# Designing a minibinder against a DinB-like protein

The target was a DinB-like domain-containing protein from Paenibacillus. Its site combined helices bearing aromatic and acidic side chains with loops that offered both hydrophobic and polar groups.

Target sequence: MYTKQEKLEAYAEWITFAQSLMDLPEEKWTGPIAEGKWSPRDIVSHIMLWDKYFLENAVCPMAEHRPMTLKNQDFNEFNRDAAAYGLTQSKEALISQTVDARQQLLEVLQNIPEAEYAYKYEDTLSVDEYLLDFYEHDRHHMAQIKGYITATA

Starting binder, 86 residues in three helices: MELTEEERERLKELYKRRLEVRFGILAMLWPGPDSKVTPEDIKELREKFMRLADEVLKKYPDEEGEEFLYEEMKKMIKELVKRKSQ

Predicted complex (target, then binder):
């Protein structure tokens, strides 16, 4: 069983990982992790923009005890827009933005009392479930990037 | 304490609703921009998953049943994404 602080430390690991990508050469930052796949830039933009979406439409509503505004998104369009956005940004700017987005999420989650982490907002989703789902998603993409870095070193 | 049939049905529907919300979140997050997964692919997978959830939760309308289904949900979504991205 994990404490609130342990859960938030795990969720914050994306920040440390994203910052470590500052040292990644531009060719690897923009290169696909495998033929026909995303680059690290695409992945960072993807996580950053989904973080901003869930901050606004799930996590802030939870903390403020107001209805969540999650919608059935066209995920392909959202992800295309995320990759297109990443193309407009330097590595430094995009990393700063994903760090900022995750820090804002952590600030809001820190203000939710630990006793509330298991509470099912609208009988559908808890902070615990949110953190588990996004932790596993982070780990998936971190493993992709780590594997790519190792394979092309 | 044993659950009545009515209580089991209500718990089943509660867990199904919760799993359906989590399915939606994962289905939005796991496909990448290089993915050939379509909204129709997700709709079909959701229907298949919800049928599985109905079957499992009839027998196990509890947290263990929900946890099993959550792991199956993740596997099903990841497998779809992998298949459609190659």
């Amino acid at each position: 069983m994990y404490t609130k602080q342990e859960k938030l430390e795990a969720y914050a690991e994306w920040i440390t990982f994203a910052q470590s990508l500052m040292d990644l050469p531009e060719e690897k930052w923009t290169g696909p992790i495998a033929e026909g796949k995303w680059s690290p830039r695409d992945i960072v933009s993807h996580i950053m923009l989904w973080d901003k979406y869930f901050l606004e439409n799930a996590v802030c509503p939870m903390a403020e005890h107001r209805p969540m505004t999650l919608k059935n998104q066209d995920f392909n369009e959202f992800n295309r827009d995320a990759a297109a956005y990443g193309l407009t940004q330097s590595k430094e700017a995009l990393i700063s933005q994903t760090v900022d987005a995750r820090q804002q999420l952590l600030e809001v989650l820190q203000n939710i009392p630990e006793a509330e982490y298991a509470y099912k907002y609208e009988d559908t989703l808890s902070v615990d479930e949110y953190l588990l789902d996004f932790y596993e998603h982070d780990r998936h993409h971190m493993a992709q990037i780590k594997g790519y870095i190792t394979a092309t070193a | 304490m044993e659950l009545t049939e009515e209580e089991r049905e209500r718990l089943k529907e509660l867990y199904k609703r919760r799993l359906e919300v989590r399915f939606g979140i994962l289905a939005m997050l796991w496909p990448g921009p290089d993915s050939k997964v379509t909204p129709e692919d997700i709709k079909e997978l959701r229907e298949k998953f919800m049928r599985l959830a109905d079957e499992v939760l009839k027998k196990y309308p509890d947290e263990e049943g929900e946890e099993f289904l959550y792991e199956e949900m993740k596997k099903m979504i990841k497998e779809l994404v992998k298949r459609k991205s190659q």

The binder's first helix lay across target W50, F54 and F134, beside the acidic D123, E129 and D133. The following binder loop reached target W38, F75 and N79. All structures and binding outcomes described here were computed by a model, and none was measured. Each variant was made from, and compared with, the best design up to that point, called the parent.

## The first helix and the adjoining loop

The first variant was V21->F + E71->K. Binder V21, in the first helix, rested on target T124, while E71, in the third, had no persistent target contact. The variant outperformed the starting design in silico and became the parent. F21 kept T124 and also reached target M68, L70 and L125, whereas K71 found no steady partner. The larger ring plausibly covered a hydrophobic patch beyond the reach of valine, although neither mutation was tested alone.

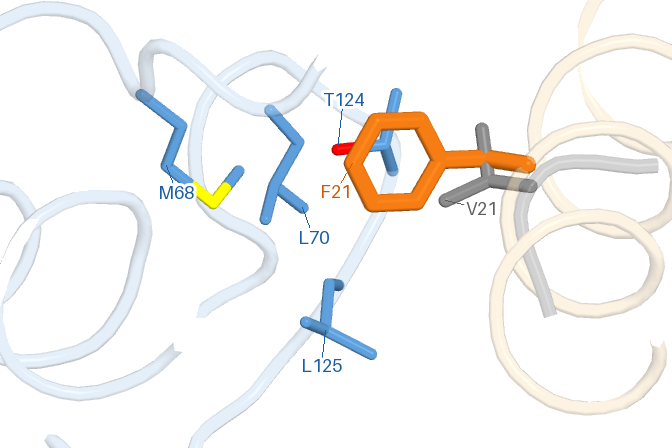
V21->F beside target M68, L70, T124 and L125, with the old side chain gray, the new one orange and target residues blue. The close-ups each come from a single predicted structure, whose polar contacts are dashed; the discussion ignores those that don't recur across predictions.

R18->Y replaced a first-helix arginine that lay against target D123 and the similarly charged K120. The predicted effect was strongly negative, and the mutation was dropped. Tyrosine touched both residues as well as target T124, so lost packing did not explain the result. A positive charge may have suited this acidic neighborhood despite the nearby lysine.

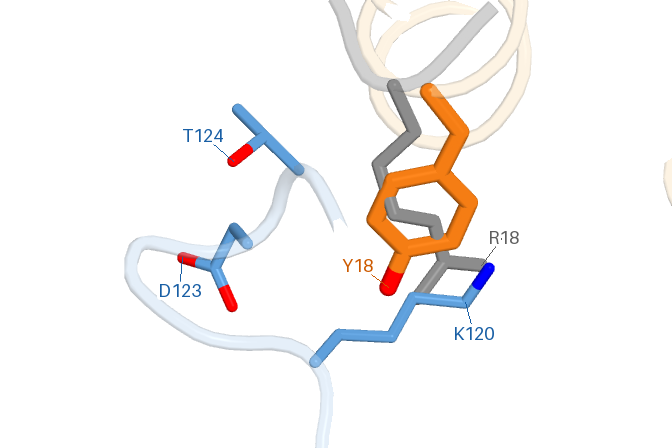
R18->Y with target K120, D123 and T124.

In the loop after the first helix, P33->G changed a proline that leaned on target W38. This variant ranked higher and was carried forward. Glycine only grazed target W38 and N79, so the benefit may have come from backbone freedom that let the loop settle more comfortably.

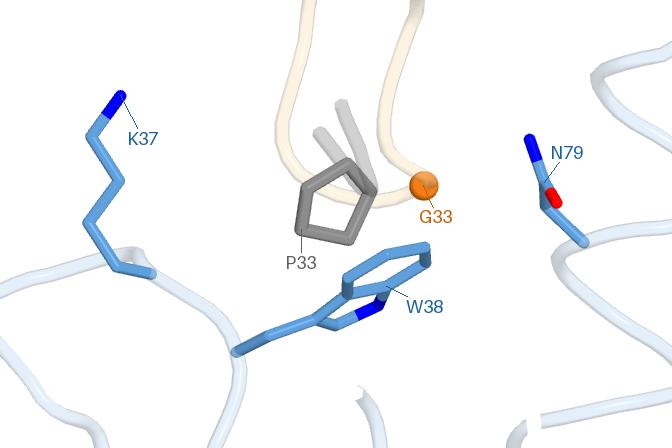
P33->G near target K37, W38 and N79.

## The edges and outer surface

A27->V + S85->G paired a first-helix alanine that brushed target F75 with a third-helix serine whose backbone hydrogen-bonded to target K37. The pair was computed to be unfavorable and was set aside. Both contacts persisted, leaving no evident cause. Valine and glycine generally favor helices less than alanine does, so weaker helical structure was one possibility.

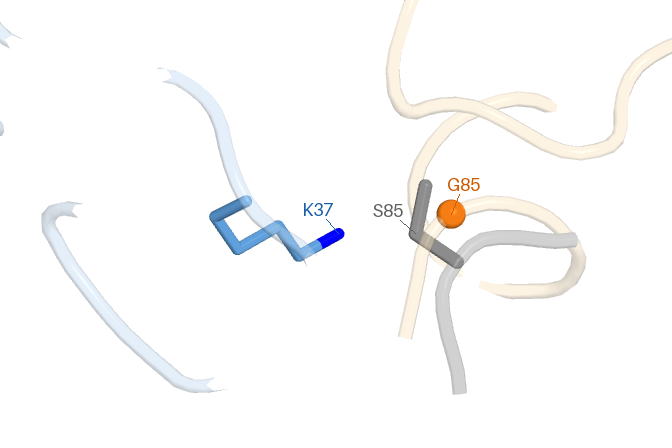
S85->G beside target K37.

R51->K altered a second-helix residue with no lasting hold on the target. The ranking was essentially unchanged, and the parent was retained. Lysine likewise stayed clear of the target, although binder D34 lost its packing against target W38. Exchanging positive side chains away from the interface probably mattered little.

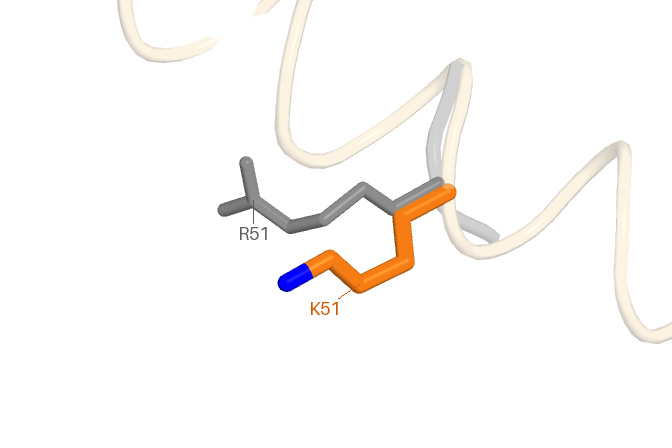
R51->K, with no target residue close enough to be drawn.

## The aromatic center and its flanks

M28->N changed a first-helix methionine that sat against target W50 and Q73. By the model, this variant was far less likely to bind, and it was not kept. Asparagine touched target W50 and F75, while the backbone bond from binder S85 to target K37 disappeared. A short polar amide was probably a poor substitute for methionine on an aromatic surface.

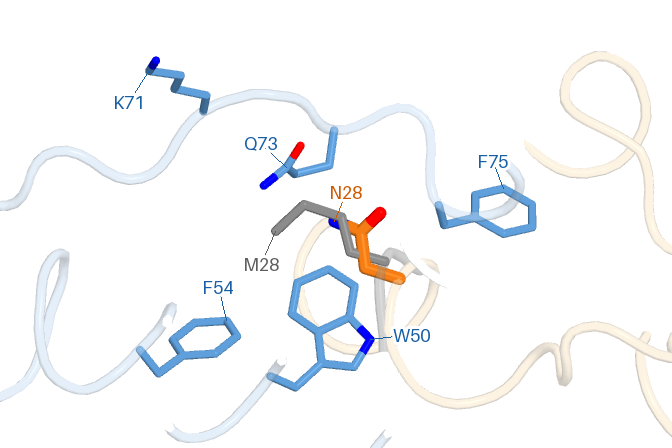
M28->N among target W50, F54, Q73 and F75.

Next came R17->K + P39->M. Binder R17, in the first helix, formed a salt bridge with target D123, and P39, in the second, skimmed target F75 and N76. The predicted effect was positive, making this the new parent. K17 traded the salt bridge for a hydrogen bond to the backbone of target E122 and contact with T124. M39 settled against target D74 and F75, while binder M28 left target Q73. Fuller coverage of F75 or the new hydrogen bond could have helped, but their contributions were not separated.

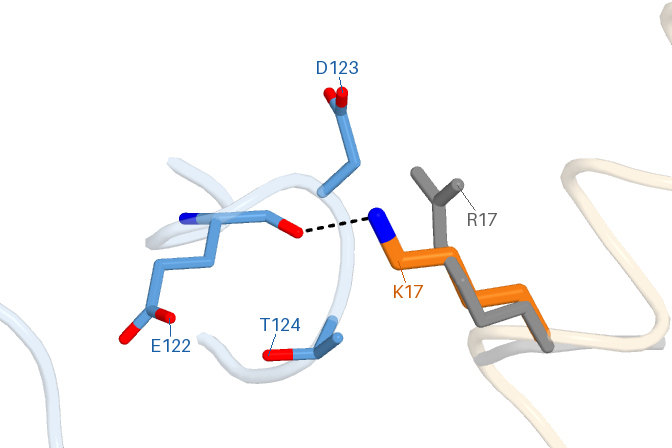
R17->K with target E122, D123 and T124.

## The histidine patch

W30->Y + D62->S changed the tryptophan ending the first helix, which lay on target H137 and H140, and a loop aspartate with no stable target contact. The variant underperformed the parent in silico and was discarded. Y30 touched both histidines and hydrogen-bonded to the backbone of H137, and binder M28 gained target F54. S62 remained unengaged. These contacts did not account for the decline.

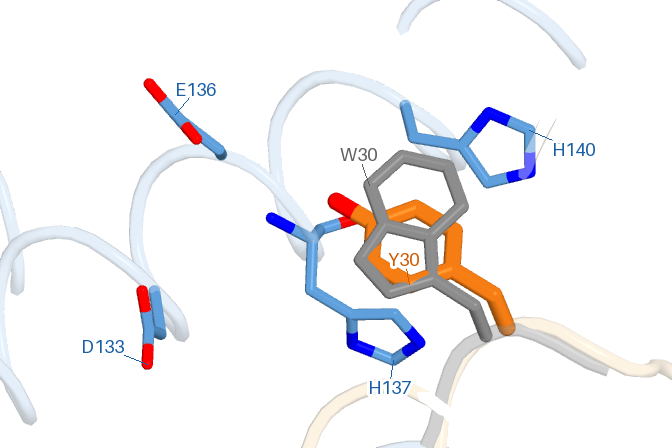
W30->Y near target D133, E136, H137 and H140.

W30->Y + L52->I combined the same change at the histidines with one at a second-helix leucine outside the interface. It ranked lower, so the parent stood. Here Y30 made only glancing contact with target D133, E136 and H137, and I52 had no steady partner. Binder D34 let go of target W38, while binder R18 gained a bond to the backbone of target T124 and a salt bridge with E129. Loosening around the loop may have outweighed those gains.

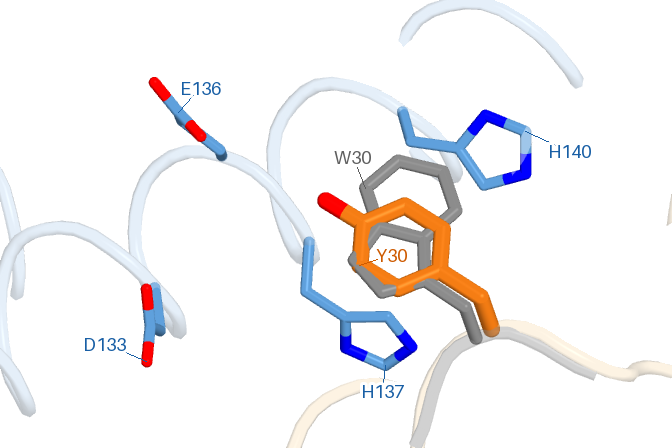
W30->Y alongside target D133, E136, H137 and H140.

W30->Y was then made alone, replacing only the ring that covered the target histidines. It was computed to be unfavorable, and tryptophan stayed. Tyrosine touched both and bonded to the backbone of target H137, but binder Y70 lost its packing on target L132 and D133. The mutation was thus sufficient for a predicted loss, perhaps because tryptophan's broader ring seated the helix better than a smaller ring with an added hydrogen bond.

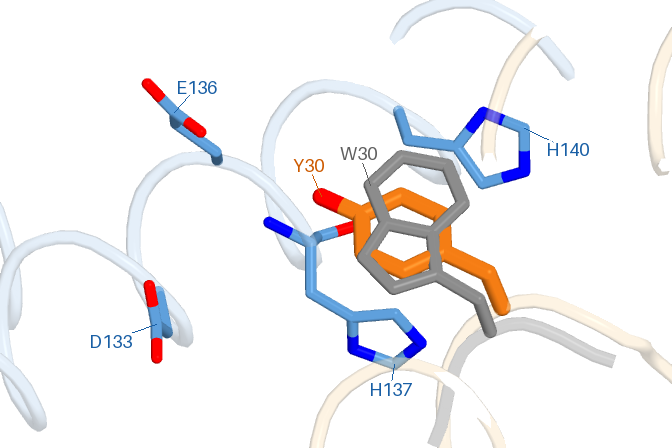
W30->Y with target H137 and H140, plus D133 and E136.

## The surface around target W50

M28->N was tried in the current parent, where the methionine's only steady partner was target W50. The predicted effect was negative, and the parent was kept. Asparagine still touched W50, but binder K17 lost target E122 and T124, and binder R18 also lost T124. A new salt bridge from binder E66 to target K120 apparently did not compensate. Placing an amide against W50 may have cost favorable interactions with water.

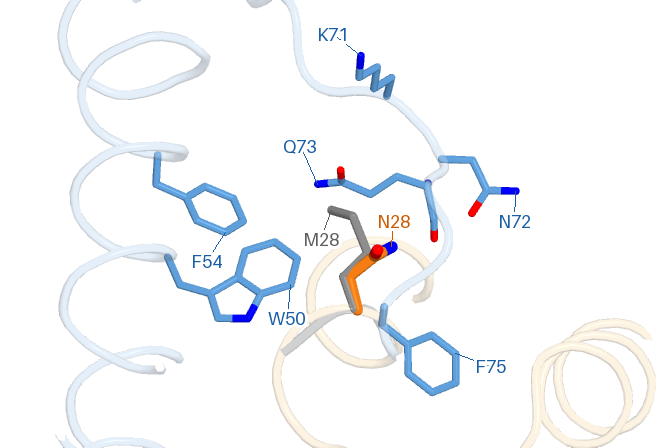
M28->N beside target W50, F54 and F75.

M28->N + S85->G altered both the methionine on target W50 and the serine bonded to target K37. This combination ranked below the parent and went no further. Both contacts survived, though binder K17 slipped off target T124. Glycine could preserve the K37 bond because it required only backbone atoms, and M28->N alone could have explained the outcome.

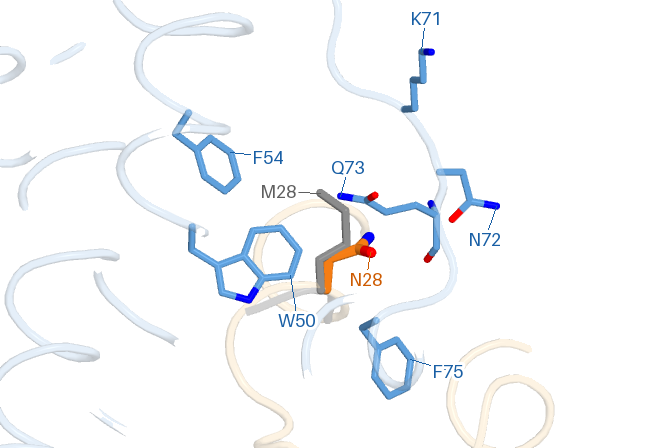
M28->N with target W50, K71, N72 and Q73.

M28->N + W30->Y changed the residues covering target W50 and the target histidines together. The variant underperformed by a wide margin in silico and was rejected. N28 remained on W50, but Y30 held only target H140. Binder I25 lost target L70, and binder D34 lost its packing on target W38. The drop exceeded that of either single mutation in this parent, suggesting that their costs accumulated.

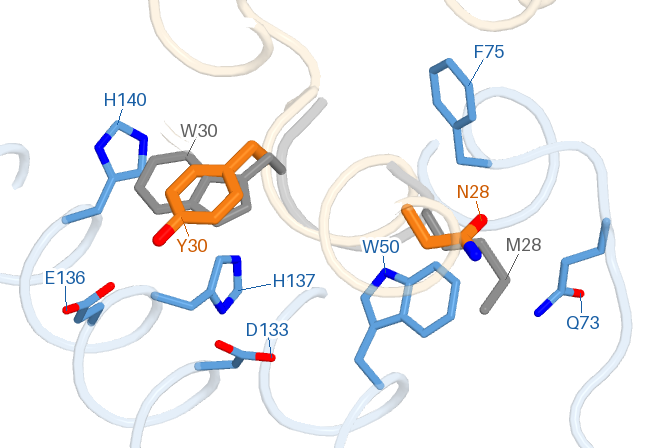
M28->N + W30->Y with target W50, F75, H137 and H140.

## Contacts around target F75

P31->A replaced the loop proline that rested on target F75 and bonded through its backbone to target N79. It ranked far lower and was not adopted. Alanine kept F75 but lost the hydrogen bond. Binder L29, V37 and Y70 also lost their packing on target W50, F75 and D133, respectively. Such scattered losses suggested that proline's constrained backbone helped position much of the interface.

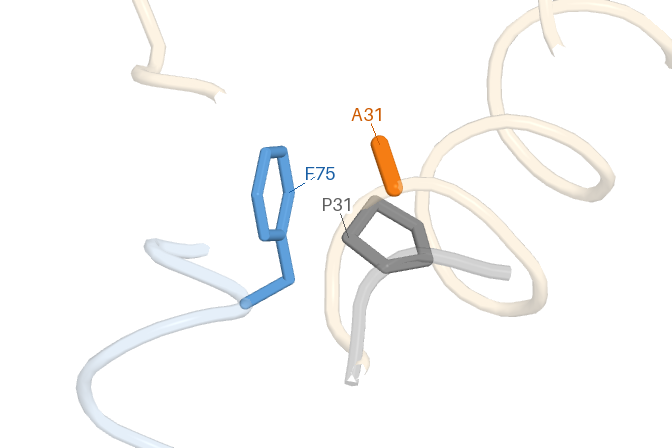
P31->A beside target F75.

W30->Y + P31->A changed neighbors that touched the target histidines and target F75 and N79. The pair was computed to be strongly unfavorable, leaving the parent in place. Y30 contacted both histidines and bonded to the H137 backbone, while A31 kept F75 but lost N79. Binder K17, I25 and L29 lost target E122, L70 and W50, respectively. Tyrosine's extra bond evidently could not make up for the proline.

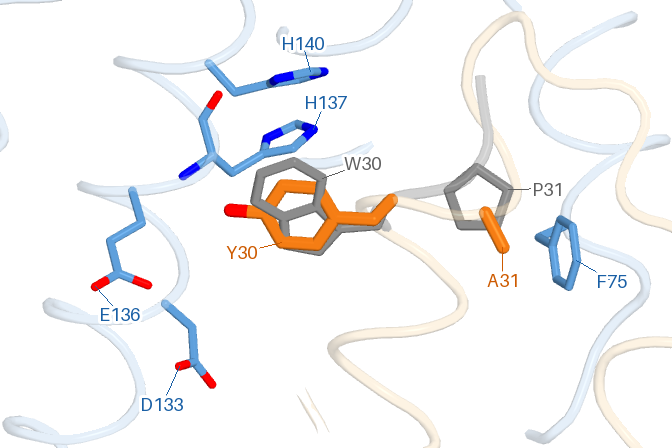
W30->Y + P31->A with target F75, H137 and H140.

A27->V + I42->A involved residues facing target F75, which binder A27 brushed and I42, in the second helix, contacted more fully. The predicted effect was neutral, and the parent was retained. V27 still brushed the ring, A42 still lay against it, and binder M28 now reached it too. Either both mutations were tolerated or their effects offset each other.

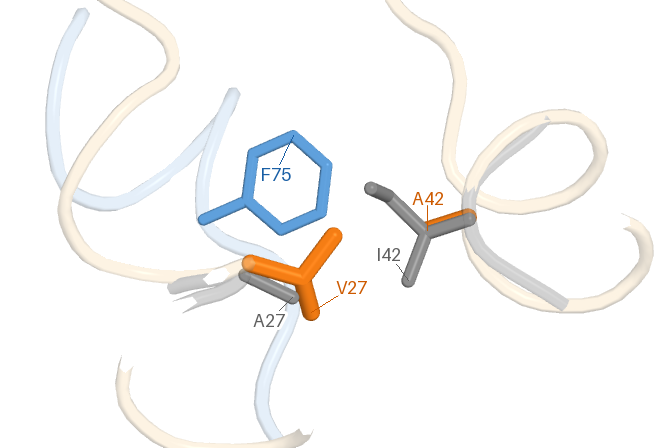
A27->V + I42->A around target F75.

L26->V + A27->E changed a first-helix leucine lying on target D133 and the alanine at the edge of target F75. The model judged the variant less likely to bind, and it was dropped. V26 scarcely reached D133, and E27 only skirted target N72 and F75. Binder M28 gained target F54, but binder Y70 lost target L132 and binder S85 lost target K37. Valine's shorter reach or an added negative charge at an acidic site might have been responsible.

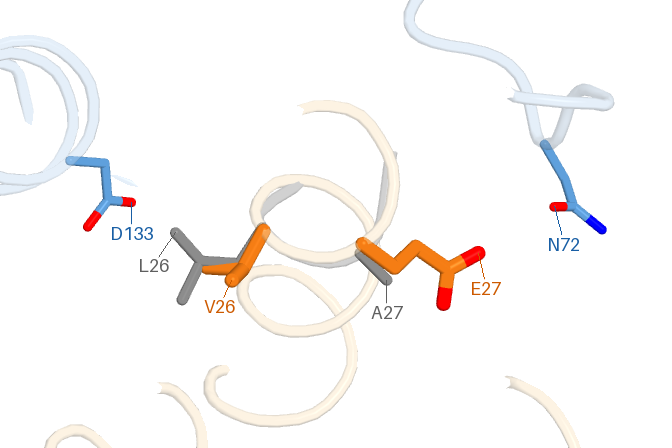
L26->V + A27->E near target N72 and D133.

P31->V + K59->E replaced the proline on target F75 and a second-helix lysine with no regular target partner. This variant ranked far below the parent and was discarded. V31 kept the backbone bond to target N79 but lost F75, and E59 stayed unengaged. Binder A27 and M28 gained contact with F75, yet binder L29, V37 and S85 lost target W50, F75 and K37, respectively. The resemblance to P31->A pointed to a disturbed loop shape, although the charge reversal could have contributed.

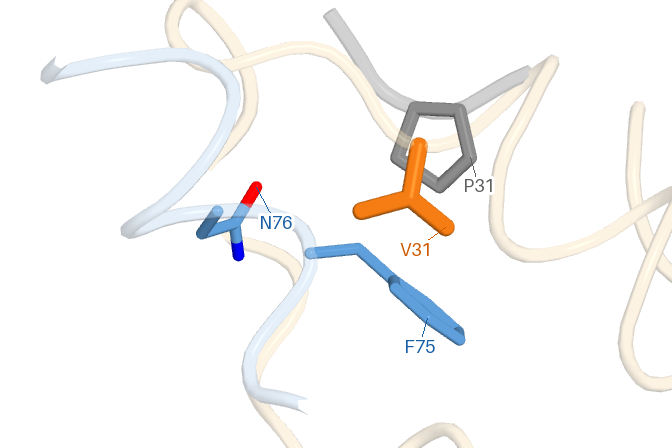
P31->V with target F75 and N76.

## The acidic rim

L14->R + L26->D put charges in place of first-helix leucines that touched target D123 and D133, respectively. The predicted effect was negative, and neither mutation was kept. R14 formed a salt bridge with D123, whereas D26 set its negative charge beside D133. Binder R18 and K74 also gained salt bridges, while binder K17 lost target E122 and T124. Repulsion and lost packing at position 26 plausibly outweighed the new charge pairs, though the mutations were not tested separately.

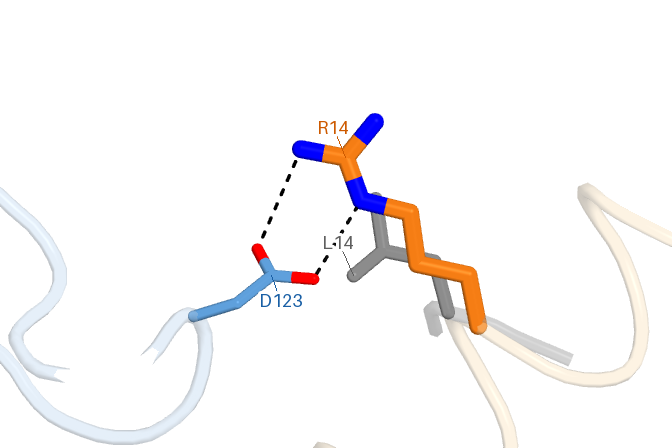
L14->R beside target D123.

## What the target wants from a binder

The best design carried V21->F + E71->K + P33->G + R17->K + P39->M. It ranked far above the starting binder, and its interface was predicted with confidence.

Final sequence: MELTEEERERLKELYKKRLEFRFGILAMLWPGGDSKVTMEDIKELREKFMRLADEVLKKYPDEEGEEFLYKEMKKMIKELVKRKSQ

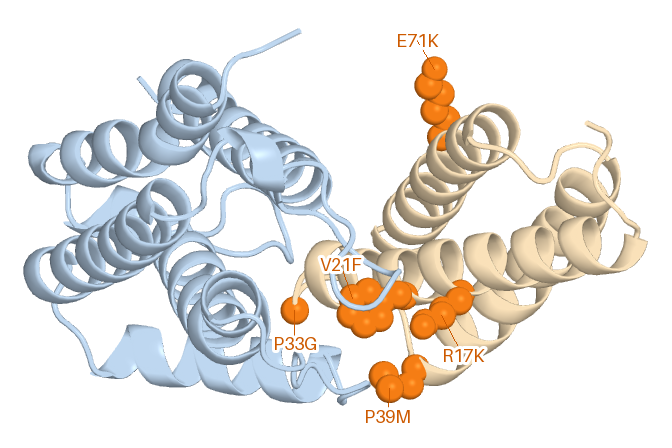
The final complex, with the target pale blue, the binder pale orange and side chains that differ from the start as orange spheres.

The predictions favored a hydrophobic face on the binder's first helix: I25 and L29 on the target's aromatic center, methionine at 28 against target W50, and tryptophan at 30 across the target histidines. In the binder loop they favored proline at 31 but glycine at 33, so rigidity had to be judged position by position. Binder F21 and M39 extended hydrophobic coverage onto the target's loops, and K17 reached the target backbone, though each arrived with another mutation. Around this core, binder R22 and K74 supplied positive charges for target E129, D133 and E136, and binder D34, V37 and Y70 supplied hydrogen bonds; these positions were never varied.

The predictions argued against asparagine at binder position 28, tyrosine at 18 or 30, and replacing P31. Less directly, they disfavored a shorter or acidic residue at 26. An added hydrogen bond or salt bridge did not rescue variants that gave up these large hydrophobic side chains or the proline at 31.